# Reading a nanobody's interface with BfrB

The target is BfrB, a putative bacterioferritin from Mycobacteriaceae.

Target sequence: MTATDTPKTKFNALLHDQIGHEFTASQQYIAIAAYFDDADLPQLAAHFYKQAVEERNHAMMIVRYLIDRRVSVEIPRWGR

The starting design is a nanobody (VHH) of 118 residues, and it has no clearly defined position on the target.

Starting sequence: QVQLVETGGGLVQAGGSLRLSCATSGFISSDSLLGWYRQAPGKERELVASIIGYRGAVYADSVKGRFTISRDNAKNTISLEMNSLKPDDTAVYYCNILSFGGGLRGNWGQGTQVTVSS

Every structure and binding outcome here comes from computer prediction, not from measurement. Numbering runs sequentially along each chain rather than following an antibody scheme. Swaps are always in the binder, and each trial is built on the running best and compared with it.

## The three binding loops

Would ordering D31->N/R55->W give me a better predicted binder than the starting design? No, a worse one. The swaps remove a negative charge from CDR1 and trade a positive charge in CDR2 for a large aromatic ring. Neither design settles on the target, so there are no reliable contacts to explain the loss.

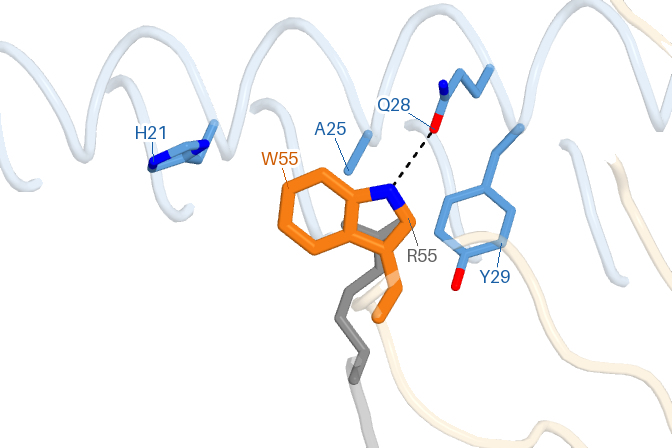
R55->W near target H21, A25, Q28 and Y29, with the old side chain gray, the new one orange and target residues blue. Throughout, dashed lines are the polar contacts of just the one model drawn; some don't hold up in repeat predictions, and the text doesn't count them.

Is predicted binding improved by L33->W/Y54->H/F100->L/L104->M? It appears not; it worsens. CDR1 gains bulk at 33, CDR2 takes a smaller ring at 54, and CDR3 loses its ring at 100 and gains a flexible methionine. The placement stays uncertain, leaving the cause open.

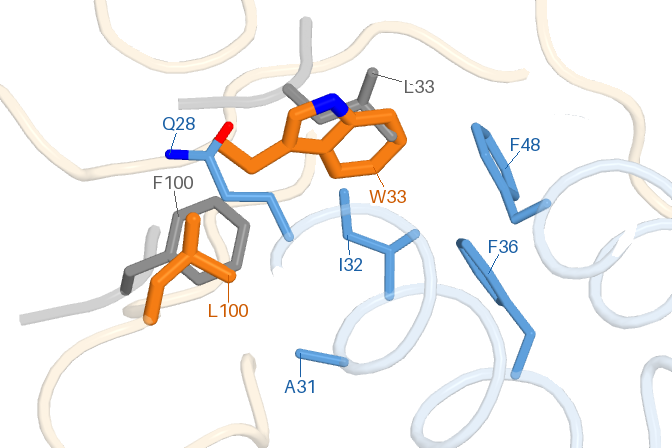
L33->W and F100->L with target Q28, A31, I32, F36 and F48.

Is D31->S/R55->W/L98->P predicted to be beneficial, detrimental or neutral? Detrimental. Position 31 loses its charge, tryptophan again replaces the binder's R55, and proline restricts the CDR3 backbone. Both trials with W55 fare worse, but neither isolates it or yields a dependable pose.

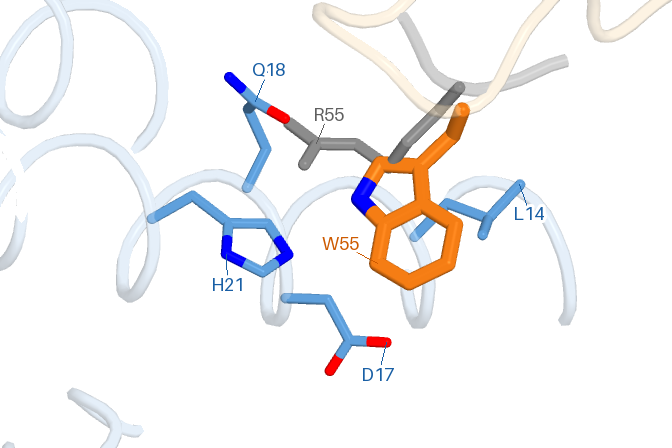
R55->W near target L14, D17, Q18 and H21, with the old binder laid onto the new pose.

Is the L33->R/I52->R/V58->D variant predicted to bind less well than the running best? Yes, weaker binding is predicted. Three hydrophobic side chains in CDR1 and CDR2 become charged. Charges are costly to bury without partners, though the pose is too uncertain to show whether that happens here.

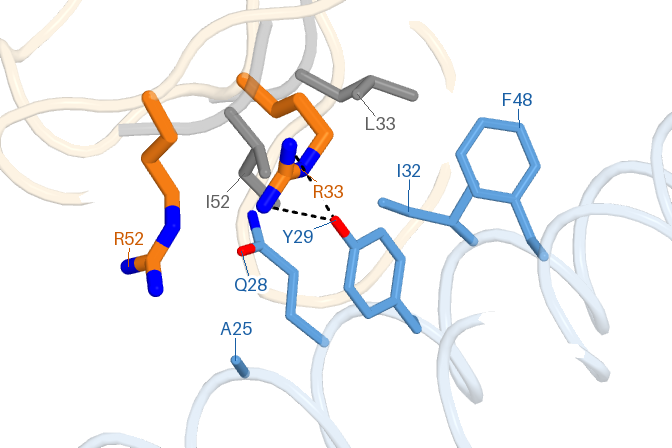
I52->R and L33->R with target A25, Q28, Y29, I32 and F48.

Could L33->A/L98->P/L104->M/G106->Q weaken the interaction? Yes, it is predicted to. Two leucines give way to smaller residues, a third becomes methionine, and CDR3 loses a flexible glycine. The binder still finds no definite site, so contacts offer no explanation.

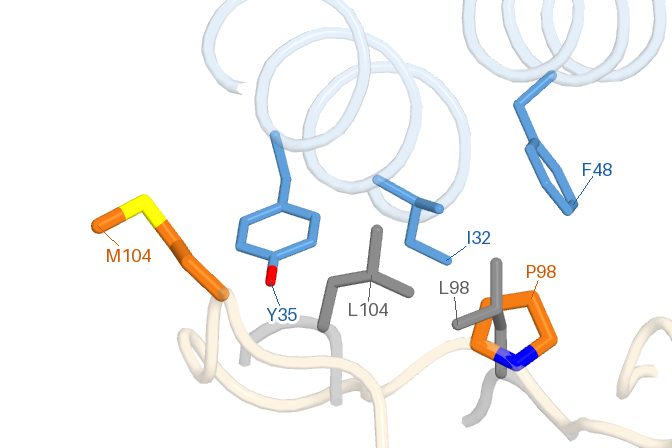
L98->P and L104->M near target I32, Y35 and F48, with the old binder laid onto the new pose.

Would I52->F/R55->H/F100->Y/L104->P give me a better binder? No, a worse one is predicted. CDR2 gains two rings and loses its arginine, while CDR3 gains a hydroxyl and a proline. With the pose unresolved, no single swap can be blamed, and the starting design remains the running best.

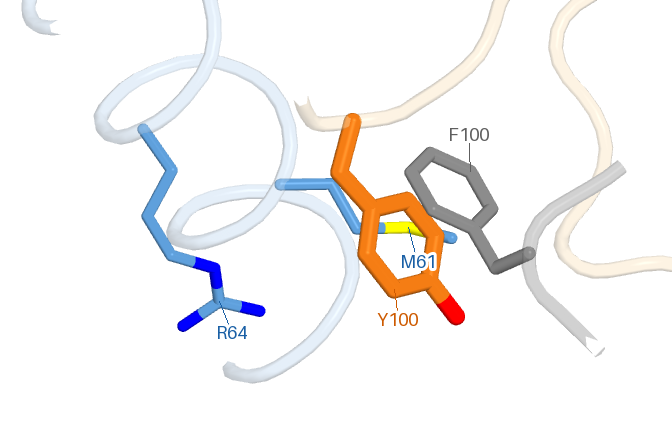
F100->Y near target M61 and R64, with the old binder laid onto the new pose.

## CDR1, CDR2 and the surface around target Y29

Is this binder improved by D31->N/L33->H/I52->L? It appears so in the prediction, and all three swaps carry forward. The binder now takes up a defined position. Its H33 lies against target I32 and F48, and its L52 rests on target A25, Q28 and Y29, while its N31 makes no lasting contact.

A compact ring and a leucine plausibly suit this largely hydrophobic, helical surface. Leucine has the same atoms as isoleucine but branches farther from the backbone, so shape may matter as much as oiliness. The swaps arrive together, however, and none earns sole credit.

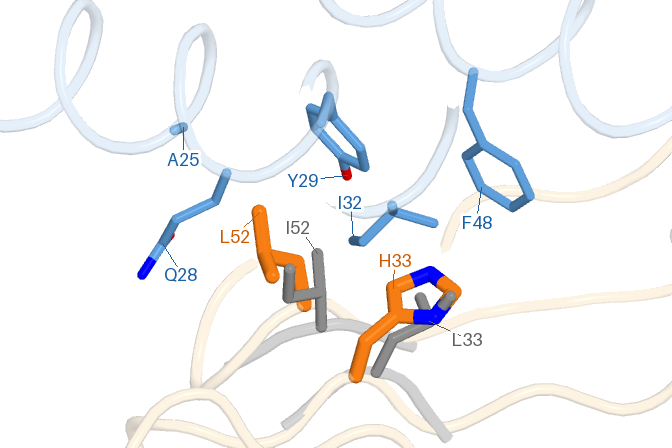
I52->L and L33->H with target A25, Q28, Y29, I32 and F48.

Which label fits the predicted effect of G56->S/V58->I: beneficial, detrimental or neutral? Beneficial, and both are kept. The binder's V58 only grazes target Y29 and Q51, whereas isoleucine, one carbon larger, sits firmly against them. Filling that gap is a likely reason for the gain. Position 56 has no consistent contact before or after, though serine could help by stiffening the loop.

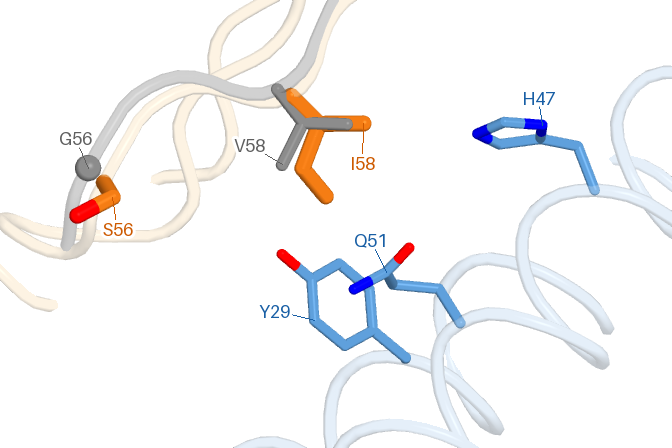
V58->I and G56->S with target Y29, H47 and Q51.

Is L52->Y/I58->F/F100->K expected to bind less well than the running best? Yes, much weaker binding is predicted. The binder loses its defined pose. Aromatic rings replace the two aliphatic side chains that meet target Y29, and may crowd it. Lysine also puts a charge where the binder's F100 covered target Q28 and I32. Any of these could be responsible.

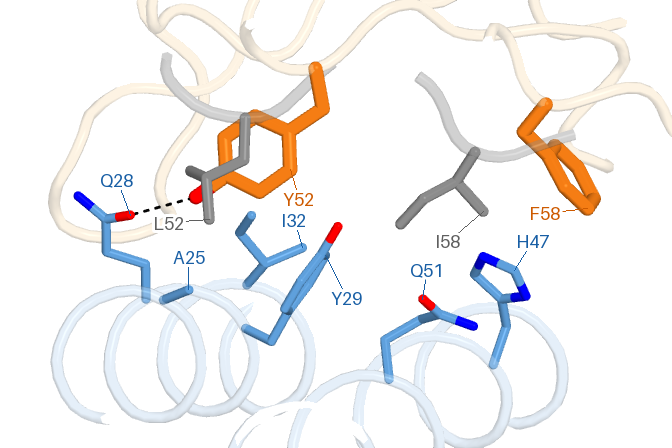
L52->Y and I58->F with target A25, Q28, Y29, I32, H47 and Q51.

Could S50->I/I58->Y/N96->L/L98->G weaken the interaction? Yes, the predicted weakening is severe, and the placement becomes uncertain. Glycine removes the side chain with which the binder's L98 met target I32, Y35 and F36, and position 58 again takes a ring. The binder's S50, which brushed target F48, and its N96, which brushed target Y35 and F36, both become hydrophobic. Lost packing and crowding are both possible causes.

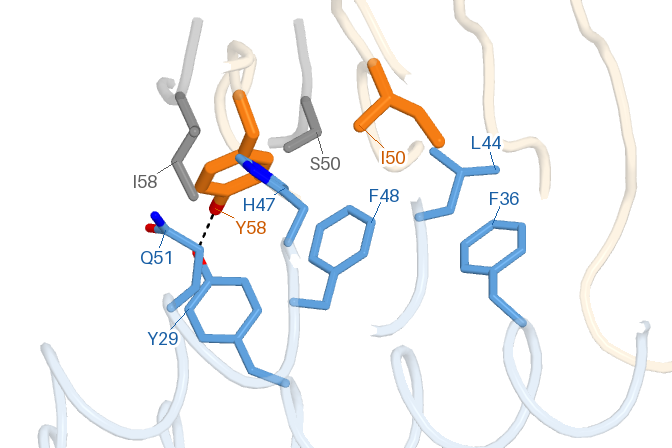
I58->Y and S50->I with target Y29, F36, L44, H47, F48 and Q51.

Would ordering R55->G/I58->R give me a better binder than I have now? No, a worse one is predicted. The binder's R55 forms salt bridges with target E22 and E55 and leans on target A25, and glycine gives all of this up. The new R58 forms its own salt bridge with target E55, hydrogen-bonds to target Y29 and stays against target Q51. The relocated charge reaches just one of the two glutamates, which may be why it fails to compensate.

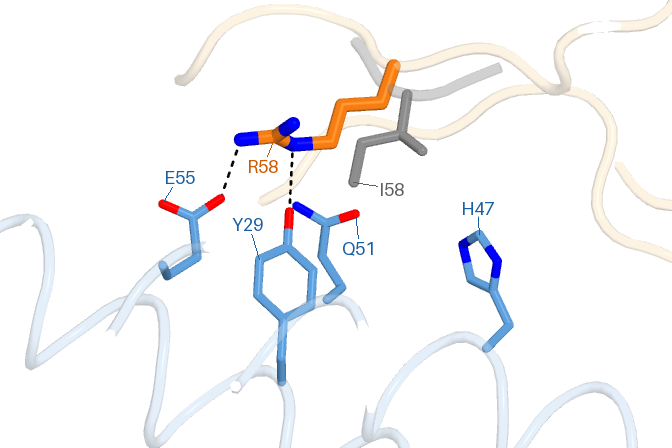
I58->R with target Y29, H47, Q51 and E55.

## From target A25 to Y35 and F36

Is the running best improved by N96->F/L98->M? It appears not; predicted binding hardly changes, and neither swap is kept. The binder's F96 presses on target Y35 and F36, which asparagine only skimmed. Its M98 keeps target I32 and Y35 but trades F36 for A31.

Elsewhere, the binder's F100 reaches target A31 and its W108 hydrogen-bonds to target Y35, while its E44 leaves target Q43. This patch seems to accept more than one packing arrangement, and added contacts need not improve the prediction.

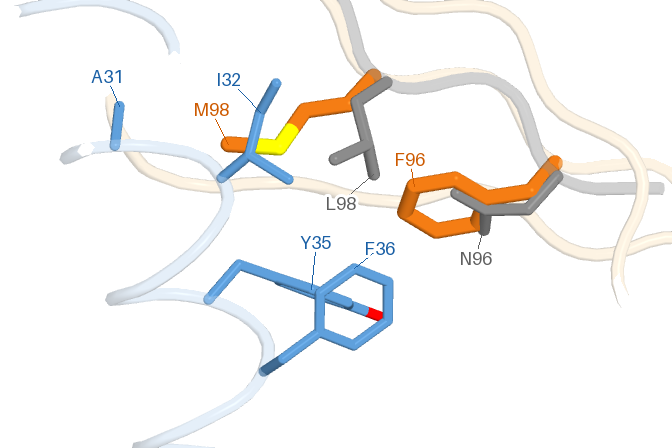
L98->M and N96->F with target A31, I32, Y35 and F36.

Would the prediction label H33->Y/L52->T beneficial, detrimental or neutral? Strongly detrimental. The binder no longer holds a clear pose. Tyrosine may be too long for the place histidine occupied against target I32 and F48. Threonine, shorter and more polar than leucine, may cover target A25, Q28 and Y29 poorly. This trial cannot separate the two effects.

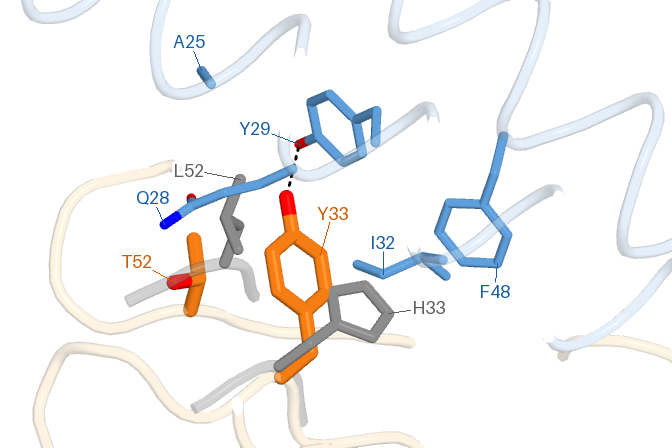
H33->Y and L52->T with target A25, Q28, Y29, I32 and F48.

Would L52->K/L98->W/L104->F/G106->I be predicted to bind less well than the running best? Yes, far weaker binding is predicted. The binder's K52 keeps target A25 and Y29 but loses Q28. Its W98 loses target F36, and its F104 keeps only target A31, giving up I32 and Y35.

The binder's I106 gains a firmer hold on target Y35, and its H33 reaches target Y29. However, its R55 slips off target A25 and its I58 off target Y29. Extra bulk in CDR3, or a charge at 52, may be unseating CDR2.

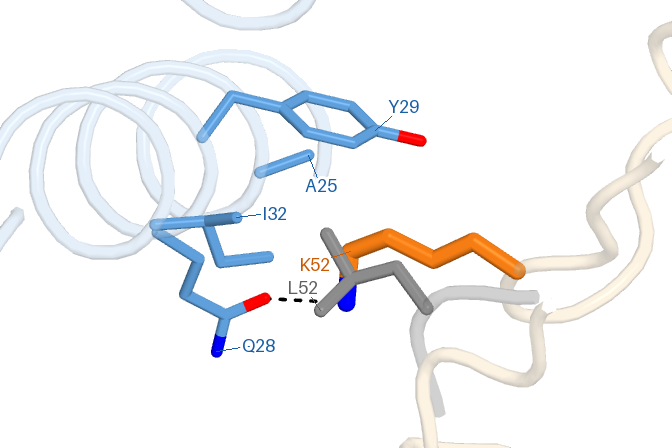
L52->K with target A25, Q28, Y29 and I32.

## CDR3 and its neighbouring loops

Could S99->E/G102->E/L104->A weaken the interaction? Unlikely; it is predicted to strengthen it, and all three swaps carry forward. Positions 99 and 102 make no stable target contact before or after. Alanine at 104 keeps target A31 but gives up the leucine's contacts with target I32 and Y35.

Meanwhile, the binder's N96 gains a hydrogen bond to target Y35, and its F100 extends onto target A31. A smaller residue at 104 may let the loop sit more closely, although the glutamates could also contribute.

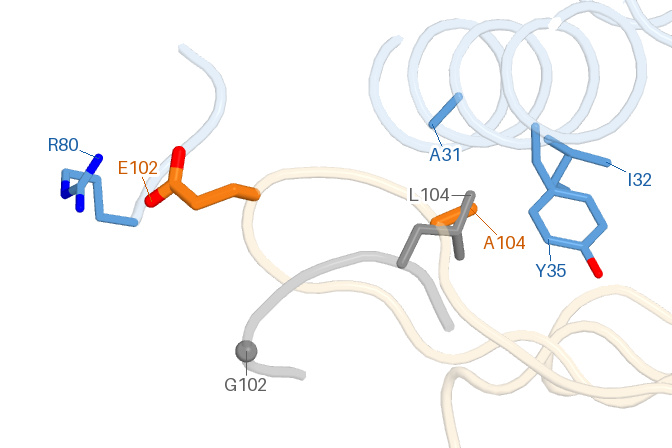
L104->A and G102->E with target A31, I32, Y35 and R80.

Would S32->A/L34->V/Y54->E/L98->Y give me a better binder? Yes, a better one is predicted, and this becomes the running best. Binder positions 32, 34 and 54 have no persistent target contact in either design. The binder's Y98 touches only target Y35, where leucine also reached target I32, and its A104 leaves target A31. These contacts do not explain the gain. Favorable packing between the two tyrosine rings is one possibility, and a change in loop shape is another.

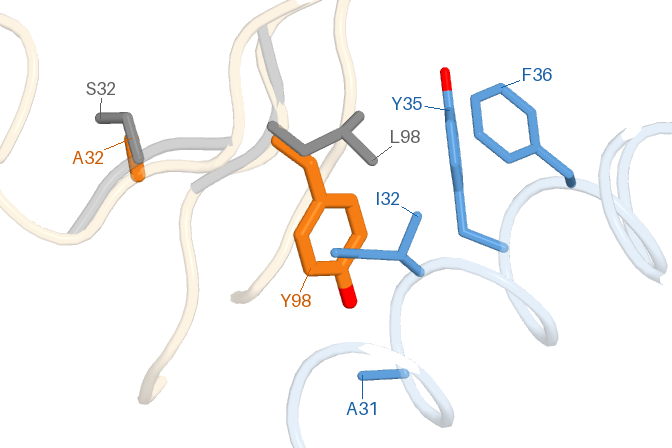
L98->Y and S32->A with target A31, I32, Y35 and F36.

Is this binder improved by L52->N/Y98->W/G106->I/N107->L? It appears not; predicted binding worsens sharply. The binder's N52 hydrogen-bonds to target Q28 and keeps Y29, but no longer covers A25. Its W98 spreads over target A31, I32 and Y35, and its I106 also presses on Y35, while position 107 loses its faint touch there.

The hydrogen bond from binder N96 to target Y35 disappears, as does the contact between binder E44 and target Q43. Crowding around target Y35 and a polar residue at binder position 52 are both plausible costs.

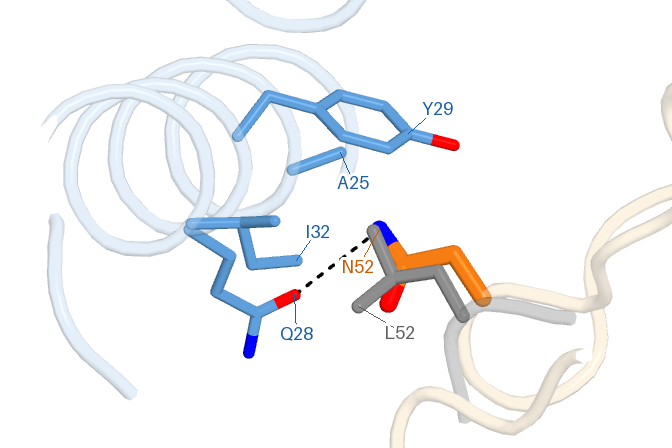
L52->N with target A25, Q28, Y29 and I32.

Is L52->H/Y98->M expected to be beneficial, detrimental or neutral? Detrimental, by a wide margin. The binder's H52 hydrogen-bonds to target Q28 and lies against Q28 and Y29, but abandons A25. Its M98 touches target I32, Y35 and F36, and its A104 regains target A31.

Methionine at 98 was tolerated earlier alongside N96->F, so suspicion leans toward position 52, though losing Y98 may matter too. A hydrogen bond to target Q28 seems a poor substitute for leucine's fit.

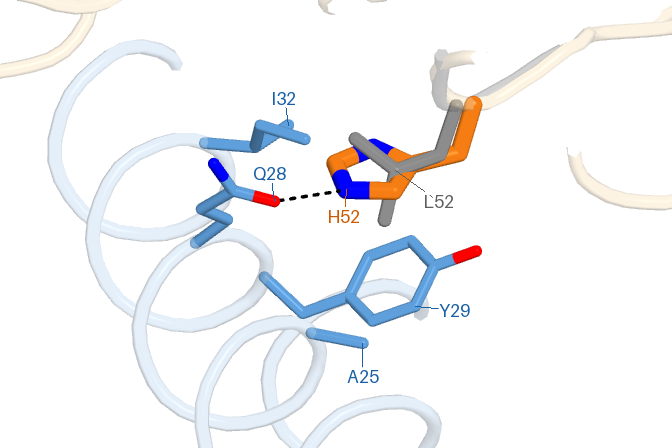
L52->H with target A25, Q28, Y29 and I32.

## The whole interface

The best design overall is the one reached with S32->A/L34->V/Y54->E/L98->Y. It also carries D31->N/L33->H/I52->L, G56->S/V58->I and S99->E/G102->E/L104->A. It is predicted to bind far better than the start, with moderate confidence in the modelled interface.

Final sequence: QVQLVETGGGLVQAGGSLRLSCATSGFISSNAHVGWYRQAPGKERELVASILGERSAIYADSVKGRFTISRDNAKNTISLEMNSLKPDDTAVYYCNIYEFGEGARGNWGQGTQVTVSS

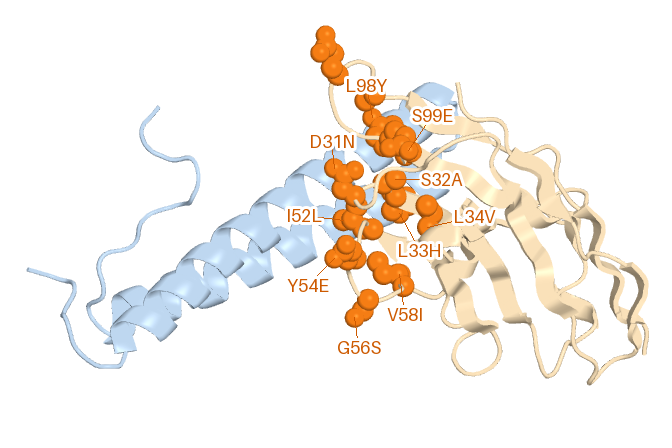
The final complex, with the target pale blue, the binder pale orange and side chains that differ from the start as orange spheres.

What does this target want from a binder? The predictions favor closely fitted side chains along its helical face. In CDR2, that means leucine at 52 over target A25, Q28 and Y29, and isoleucine at 58 against target Y29 and Q51. Arginine at 55 adds salt bridges to target E22 and E55. In CDR1, histidine at 33 supplies a compact ring for target I32 and F48.

In CDR3, the favored arrangement places phenylalanine at 100 over target Q28, A31 and I32, with a small residue at 104. Target Y35 packs against binder Y98 and hydrogen-bonds with binder N96 and W108. The framework contributes too, though it is never varied: binder W108 meets target F36, Y37 meets target F36 and L44, L47 meets target H47 and F48, and E44 meets target Q43.

The predictions argue against replacing the binder's L52, since every design that does so is far worse. They also disfavor rings at 58, removing the arginine at 55, and pairing W98 with I106. Each warning rests on swaps made in combination, so the share of any one residue remains an inference.